Target, hydrogenase maturation factor HypA: MHEQAFIDKIIEQASAQGEIESVFLEIGELAHVPGEELVSSFRIRVSWKIDWKEIPAQVECDCGFSGHPTILERGHDHFMIECPKCKGMPVIVAGTDIKLVSVRVK

Starting antibody Fv, with heavy (HC) and light (LC) chains each numbered sequentially: VH: QVQLVQSGAEVKKPGASVKVSCKASGYTYTPLLTHWVRQAPGQGLEWMGRINDEEVFLKYAPRLQDRVTMTRDTSTSTVYMELSSLRSEDTAVYYCARGDPENMRQYWGQGTTVTVSS VL: DVVMTQSPLSLPVTLGQPASISCKSSQSVLYSPGNTELHWFQQRPGQSPRRLIYKAGNRDSGVPDRFSGSGSGTDFTLKISRVEAEDVGVYYCMQSLQNPATFGQGTRLEIK

Folding the sequences together gives this model.
């Protein structure tokens, strides 16, 4: 499962800080794993408090548009987007990462 | 018609700051990117950074990032570029540029000459 | 920074004849298949720059069809099929994939 590899990395990264009480994650709208799926799986594996928020996708287009893309299709490990103004392929500048933002230790 | 109008020429001493404005008119849509590009006398073009209309979503050229600040005033459709700790090599014409998705065209301001001399 | 290298730097052309300008990038500027962040600009004497071509081969609105762009990967070409007097100026390629965006050093086109 793709989410298990990301969870493994987060557990390793967080546990380096000590005994964990809670973590806060930022999960991109266009990340490889949907945020609800990732967090649900994460909560099964640990007794930690898991807080998170979704980071909206942000694109920039050569037509001059800068903002949220039209998301035509979203699946596991893929998505299809376009510029909402010119329908061209924009460059994604935010909303694809999974980040461990903070950790609270006991 | 779509137009970008920049503030007038400036003469500055080394160590001072300059703030150049770029006022957009005729655009019917936001959010859009505004780019800043400068050109030293007899030289080519140098990209300085970009900012969008809705958020201060910024990217600066790394070698300028400690001295450049880009801001916006949405109520006047104006973007600002401020360059601090001016040096003689900052003498250039400063341009703003914005795309117009409605007609697939990029517009440029008329340029603002900044002269840095003692 | 991505270095953009243009050739020639000076290009005298007979009116009505074709012109070709080369641009090479120090690394690939391909964002995704069919989407290359390589653009061409024209600066006429005493004027602001003007975008001619975006994404390697797409003309901006109002740009005459005698201008065309081509290329892929790291090698790009701007062609003018028949040079007119109004085409005098400096031409720049630019990549916008890697921060900072970078321009080539420019090619000065003149009518001989």
């Amino acid at each position: 499962m793709h989410e298990q590899a990301f969870i493994d990395k987060i557990i390793e990264q967080a546990s380096a800080q000590g005994e964990i009480e809670s973590v806060f994650l930022e999960i991109g709208e266009l990340a490889h794993v949907p945020g609800e799926e990732l967090v649900s799986s994460f909560r099964i594996r640990v007794s930690w408090k898991i807080d998170w928020k979704e980071i909206p996708a942000q694109v920039e287009c050569d037509c001059g548009f800068s903002g949220h893309p039209t998301i035509l299709e979203r699946g596991h490990d893929h998505f299809m987007i376009e510029c909402p103004k010119c329908k061209g392929m924009p460059v994604i500048v935010a909303g694809t990462d999974i980040k461990l933002v903070s950790v609270r230790v006991k | 018609q779509v137009q970008l109008v920049q503030s007038g020429a400036e003469v500055k001493k080394p160590g001072a700051s300059v703030k150049v404005s770029c006022k957009a008119s005729g655009y019917t849509y936001t959010p859009l990117l505004t780019h800043w590009v400068r050109q030293a006398p007899g030289q080519g073009l140098e990209w300085m950074g970009r900012i969008n209309d809705e958020e201060v979503f910024l990217k600066y050229a790394p070698r300028l990032q400690d001295r450049v600040t880009m801001t916006r005033d949405t109520s006047t459709s104006t973007v600002y570029m401020e360059l601090s700790s001016l040096r003689s090599e900052d003498t250039a014409v400063y341009y703003c540029a914005r795309g117009d998705p409605e007609n697939m065209r990029q517009y440029w301001g008329q340029g603002t000459t900044v002269t840095v001399s003692s | 920074d991505v270095v953009m290298t243009q050739s020639p730097l000076s290009l005298p052309v007979t009116l009505g004849q074709p012109a070709s300008i080369s641009c090479k990038s120090s690394q690939s500027v391909l964002y995704s298949p069919g989407n290359t962040e390589l653009h061409w600009f024209q600066q006429r004497p005493g004027q602001s720059p003007r975008r001619l071509i975006y994404k390697a081969g797409n003309r901006d609105s109002g740009v005459p069809d005698r201008f065309s762009g081509s290329g892929s990967g790291t090698d790009f070409t701007l062609k003018i099929s028949r040079v007119e007097a109004e085409d005098v100026g400096v031409y720049y390629c630019m990549q916008s994939l890697q921060n900072p965006a970078t321009f080539g050093q420019g090619t000065r086109l003149e009518i001989k």

All structures and binding effects described here are computed predictions rather than laboratory measurements.

## Variant 1: HC G99R

The edit HC G99R, in CDR-H3, is predicted to be very harmful. In the starting design, HC Gly99 lies just within reach of target Cys63 and Gly64, and with arginine the antibody cannot be placed reliably on HypA. There is probably too little room here for a long, charged side chain. The starting sequence remains the working design.

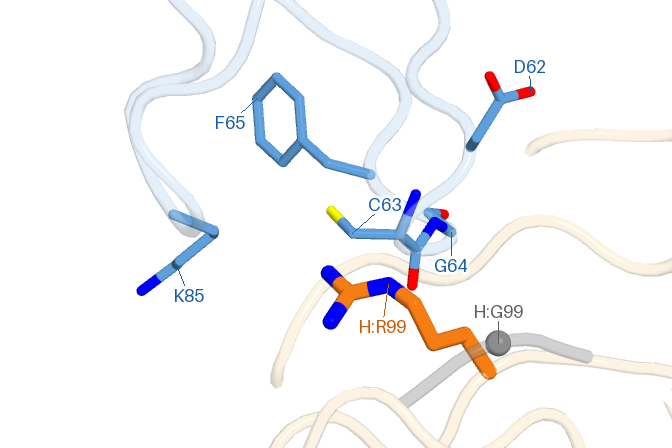
HC G99R overlaid on the earlier pose, with the old side chain in gray, the new one in orange, and target Asp62 to Phe65 and Lys85 in blue. Each close-up shows one of several predicted models, with close polar atoms joined by dashes; only those that persist from model to model count as bonds in the text.

## Variant 2: HC P101A

HC P101A, also in CDR-H3, is expected to hurt severely. The proline rests against target Cys63 and Lys85, whereas the alanine variant yields no dependable model of the complex. Losing the ring plausibly removes both a packing surface and a restraint on the loop's shape. Proline stays.

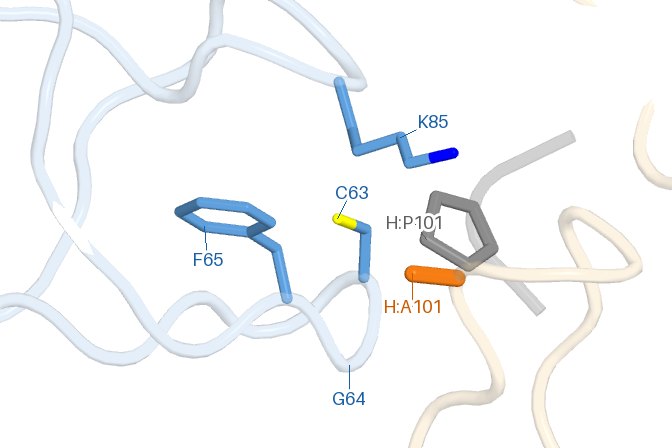
HC P101A beside target Cys63, Gly64, Phe65 and Lys85.

## Variant 3: HC D100R

At the intervening position, HC D100R is predicted to be highly harmful. HC Asp100 only grazes target Cys63, yet arginine leaves the binding mode uncertain. That light contact does not explain so large an effect, though the added bulk or reversed charge may disturb CDR-H3. The edit is dropped.

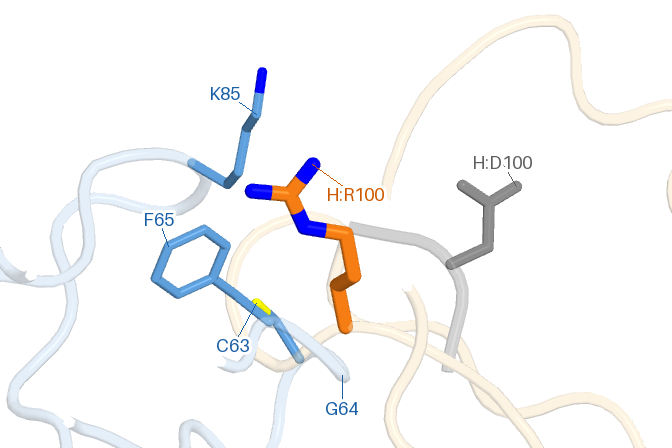
HC D100R superimposed on the earlier pose, near target Cys63, Gly64, Phe65 and Lys85.

## Variant 4: HC R50H

In CDR-H2, HC R50H is expected to help. Arginine lies against target Glu60 and forms a salt bridge with it. Histidine keeps the packing and makes a hydrogen bond instead, while HC Lys59 takes over the salt bridge. A smaller polar residue may suit this site by leaving the carboxylate accessible to other partners. The edit enters the working design.

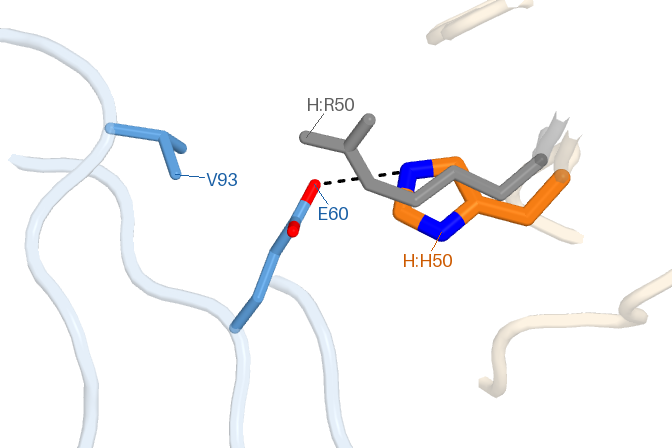
HC R50H with target Glu60 and Val93.

## Variant 5: HC P101E

HC P101E is predicted to do considerable harm. The proline's contacts with target Cys63 and Lys85 give way to a complex that cannot be modelled with confidence, although glutamate could in principle pair with that lysine. Since alanine fares similarly, loss of the ring is the likeliest shared cause. The working design keeps proline.

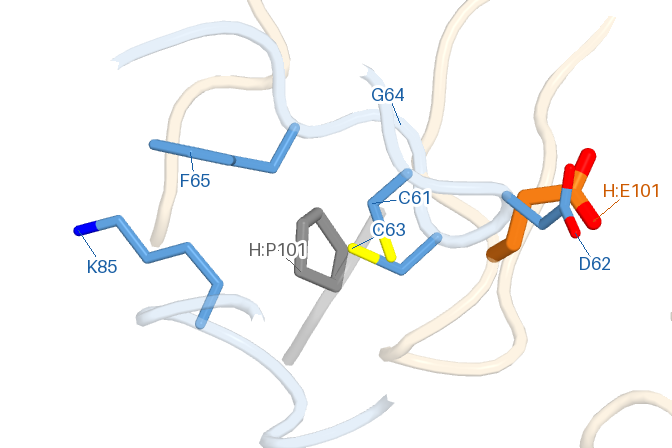
HC P101E overlaid on the earlier pose, with target Cys61 to Phe65 and Lys85.

## Variant 6: HC P31D

The CDR-H1 edit HC P31D is predicted to be helpful. Both residues sit against target Phe65 and form a main-chain hydrogen bond with target Ser66, in a strand, so the direct contacts do not account for the gain. Aspartate may let the loop settle more easily, or its charge may suit the surroundings. It is carried forward.

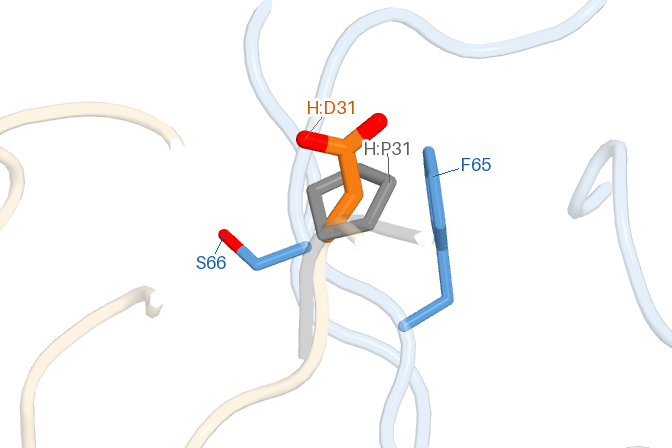
HC P31D next to target Phe65 and Ser66.

## Variant 7: HC N52G

HC N52G, in CDR-H2, is expected to help. Asparagine makes only marginal contact with target Ser66 in the working design, as does glycine, and the differences arise elsewhere. HC Glu54 gains a hydrogen bond to target Gln58, HC Val56 packs against the same residue, and HC Asp31 forms a salt bridge with target Lys85. The bridge from HC Lys59 to target Glu60 is lost. Glycine's small size and flexibility may let the loops seat differently. The working design adopts the edit.

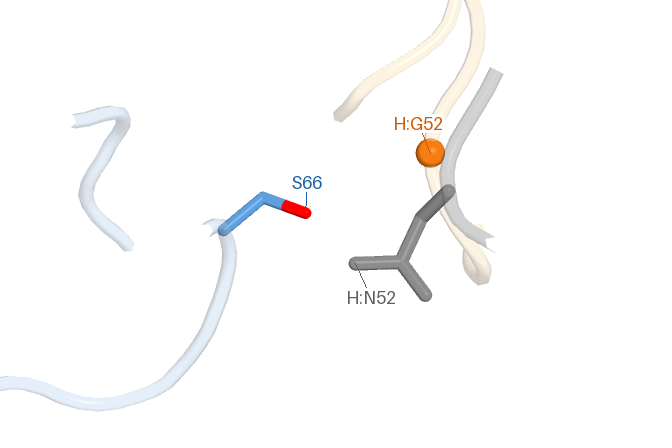
HC N52G alongside target Ser66.

## Variant 8: HC L32G

HC L32G, in CDR-H1, is predicted to be harmful. Leucine packs against target Gly64, while glycine merely brushes target Gly64 and Ser66, and HC Tyr29 loses its contact with target Lys85. New contacts, including HC Val56 with target Val93 and HC Pro101 with target Phe65, do not compensate. The leucine probably supports the loop as well as meeting the target, and it is retained.

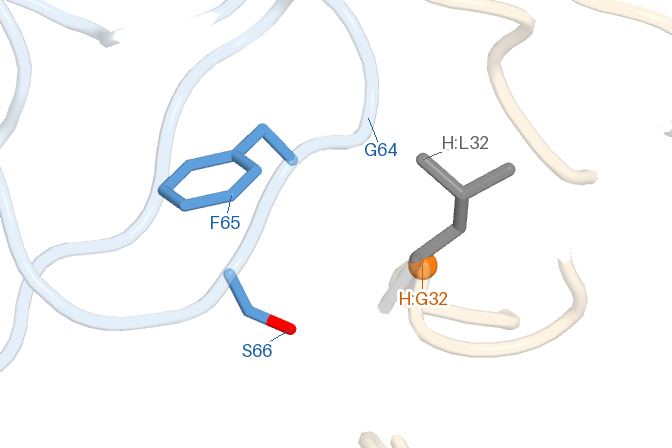
HC L32G with target Gly64, Phe65 and Ser66.

## Variant 9: HC H50N

HC H50N is expected to make little difference. Histidine's hydrogen bond to target Glu60 disappears, as asparagine scarcely reaches it, but HC Lys59 regains its salt bridge to that glutamate. The two changes may offset each other, consistent with a compact polar residue being sufficient here. Histidine stays in the working design.

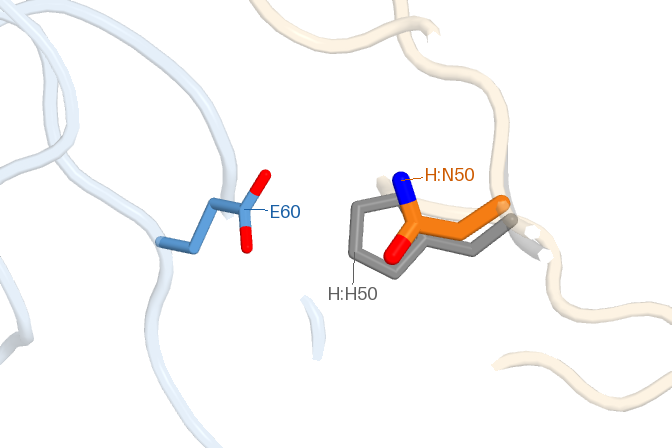
HC H50N near target Glu60.

## Variant 10: LC N35V

In CDR-L1, LC N35V is predicted to be harmless, with no clear benefit. Valine lies against target Met89 just as asparagine does, and LC Lys55 gains a salt bridge with target Asp62. The flexible methionine appears to accept either a polar or a nonpolar neighbor of this size. The edit is not kept.

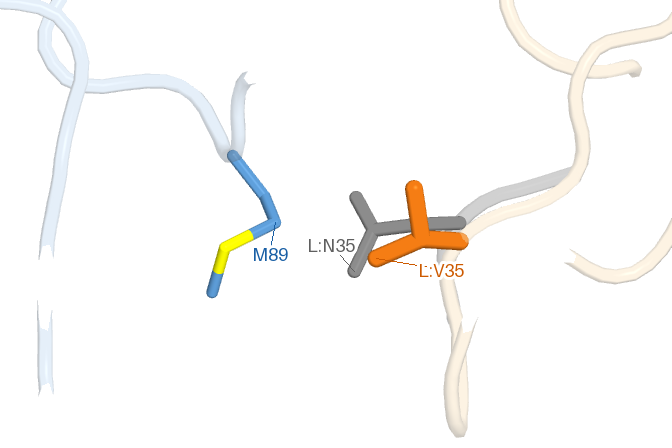
LC N35V beside target Met89.

## Variant 11: LC S96K

The CDR-L3 edit LC S96K is expected neither to help nor to hurt. Serine hardly contacts target Asp62, whereas the longer lysine forms a salt bridge with it. The cost of ordering the lysine and stripping water from both charges may cancel the attraction. Serine is retained.

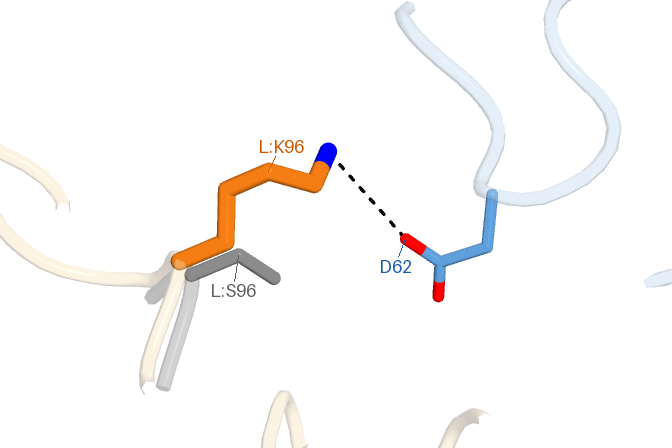
LC S96K with target Asp62.

## Variant 12: HC L32T

HC L32T is expected to hurt. Threonine still packs against target Gly64, and HC Pro101 gains contact with target Phe65. However, HC Asp31 loses its salt bridge with target Lys85, and HC Asp100 loses the main-chain hydrogen bond it makes to target Cys63 in the working design. Together with the glycine variant, this suggests that leucine's nonpolar bulk positions the surrounding residues. The edit is set aside.

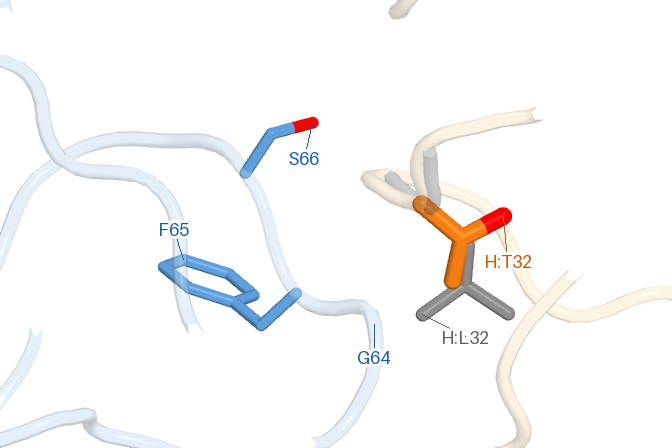
HC L32T next to target Gly64, Phe65 and Ser66.

## Variant 13: HC V56L

A roughly neutral effect is predicted for HC V56L in CDR-H2. Leucine keeps valine's contact with target Gln58 and extends to target Ala94, but HC Glu54 no longer hydrogen-bonds to the glutamine. The added packing seems to be traded for a polar interaction, and valine stays.

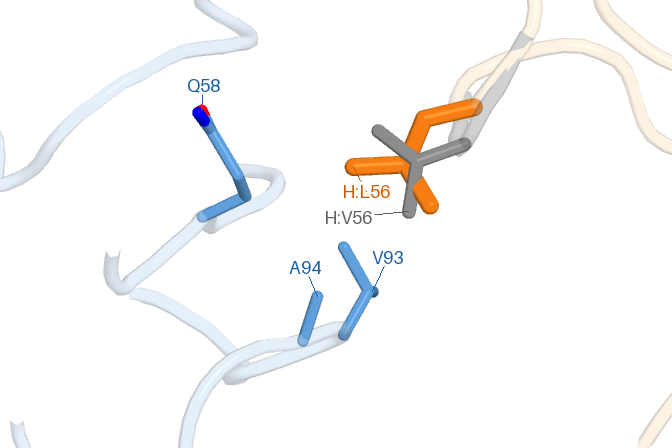
HC V56L among target Gln58, Val93 and Ala94.

## Variant 14: HC L33A

HC L33A, in CDR-H1, is predicted to be very harmful. Leucine packs against target Glu60 and Ser66 while its backbone hydrogen-bonds to that of target Gly64. With alanine, no trustworthy arrangement of the complex emerges. Alanine has the same backbone groups, so the missing side-chain bulk is the probable cause. Leucine is kept.

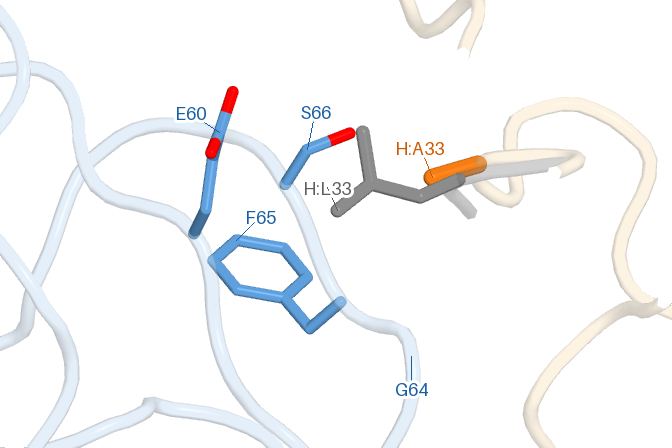
HC L33A superimposed on the earlier pose, with target Glu60, Gly64, Phe65 and Ser66.

## Variant 15: LC K55W

In CDR-L2, LC K55W is predicted to be harmless but no improvement. Lysine rests against target Asp62 and hydrogen-bonds to the backbone of target Met89. Tryptophan instead covers target Cys61, Asp62 and Gly88 and hydrogen-bonds to the aspartate. LC Asn35 takes over the bond to target Met89, and LC His39 meets target Asp62. The broader contact apparently just substitutes for the old one, and the working design is unchanged.

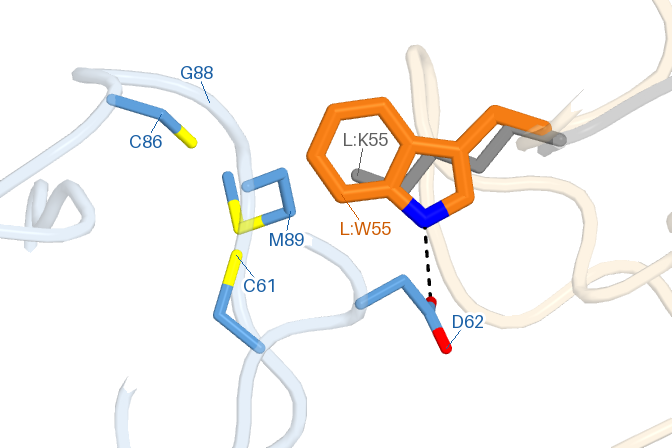
LC K55W with target Cys61, Asp62, Cys86, Gly88 and Met89.

## Final design and target preferences

The best design carries HC P31D, R50H and N52G. Together they are predicted to be very helpful relative to the start, and the interface is modelled with confidence.

Final sequence: VH: QVQLVQSGAEVKKPGASVKVSCKASGYTYTDLLTHWVRQAPGQGLEWMGHIGDEEVFLKYAPRLQDRVTMTRDTSTSTVYMELSSLRSEDTAVYYCARGDPENMRQYWGQGTTVTVSS VL: DVVMTQSPLSLPVTLGQPASISCKSSQSVLYSPGNTELHWFQQRPGQSPRRLIYKAGNRDSGVPDRFSGSGSGTDFTLKISRVEAEDVGVYYCMQSLQNPATFGQGTRLEIK

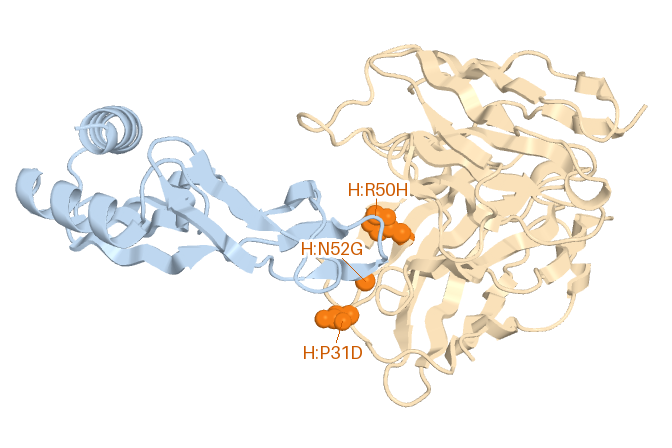
The final complex, with HypA in pale blue, the antibody in pale orange and the side chains that differ from the start as orange spheres.

The predictions favor a binder that fits closely around target Glu60 to Ser66, combining packing with main-chain hydrogen bonds from HC Asp31, Leu33 and Asp100. They favor leucine's nonpolar bulk at HC 32 and 33, and proline at HC 101 against target Cys63 and Lys85. Around this core, they prefer aspartate at HC 31 within reach of target Lys85, a compact polar residue at HC 50 facing target Glu60, and glycine at HC 52, which may help CDR-H2 meet target Gln58.

The light chain covers target Asp62, Met89 and Val91. The edits tried at LC 35, 55 and 96, like that at HC 56, are tolerated, but their added contacts bring no predicted gain. The predictions argue against arginine at HC 99 or 100, replacing HC Pro101, and shrinking either CDR-H1 leucine.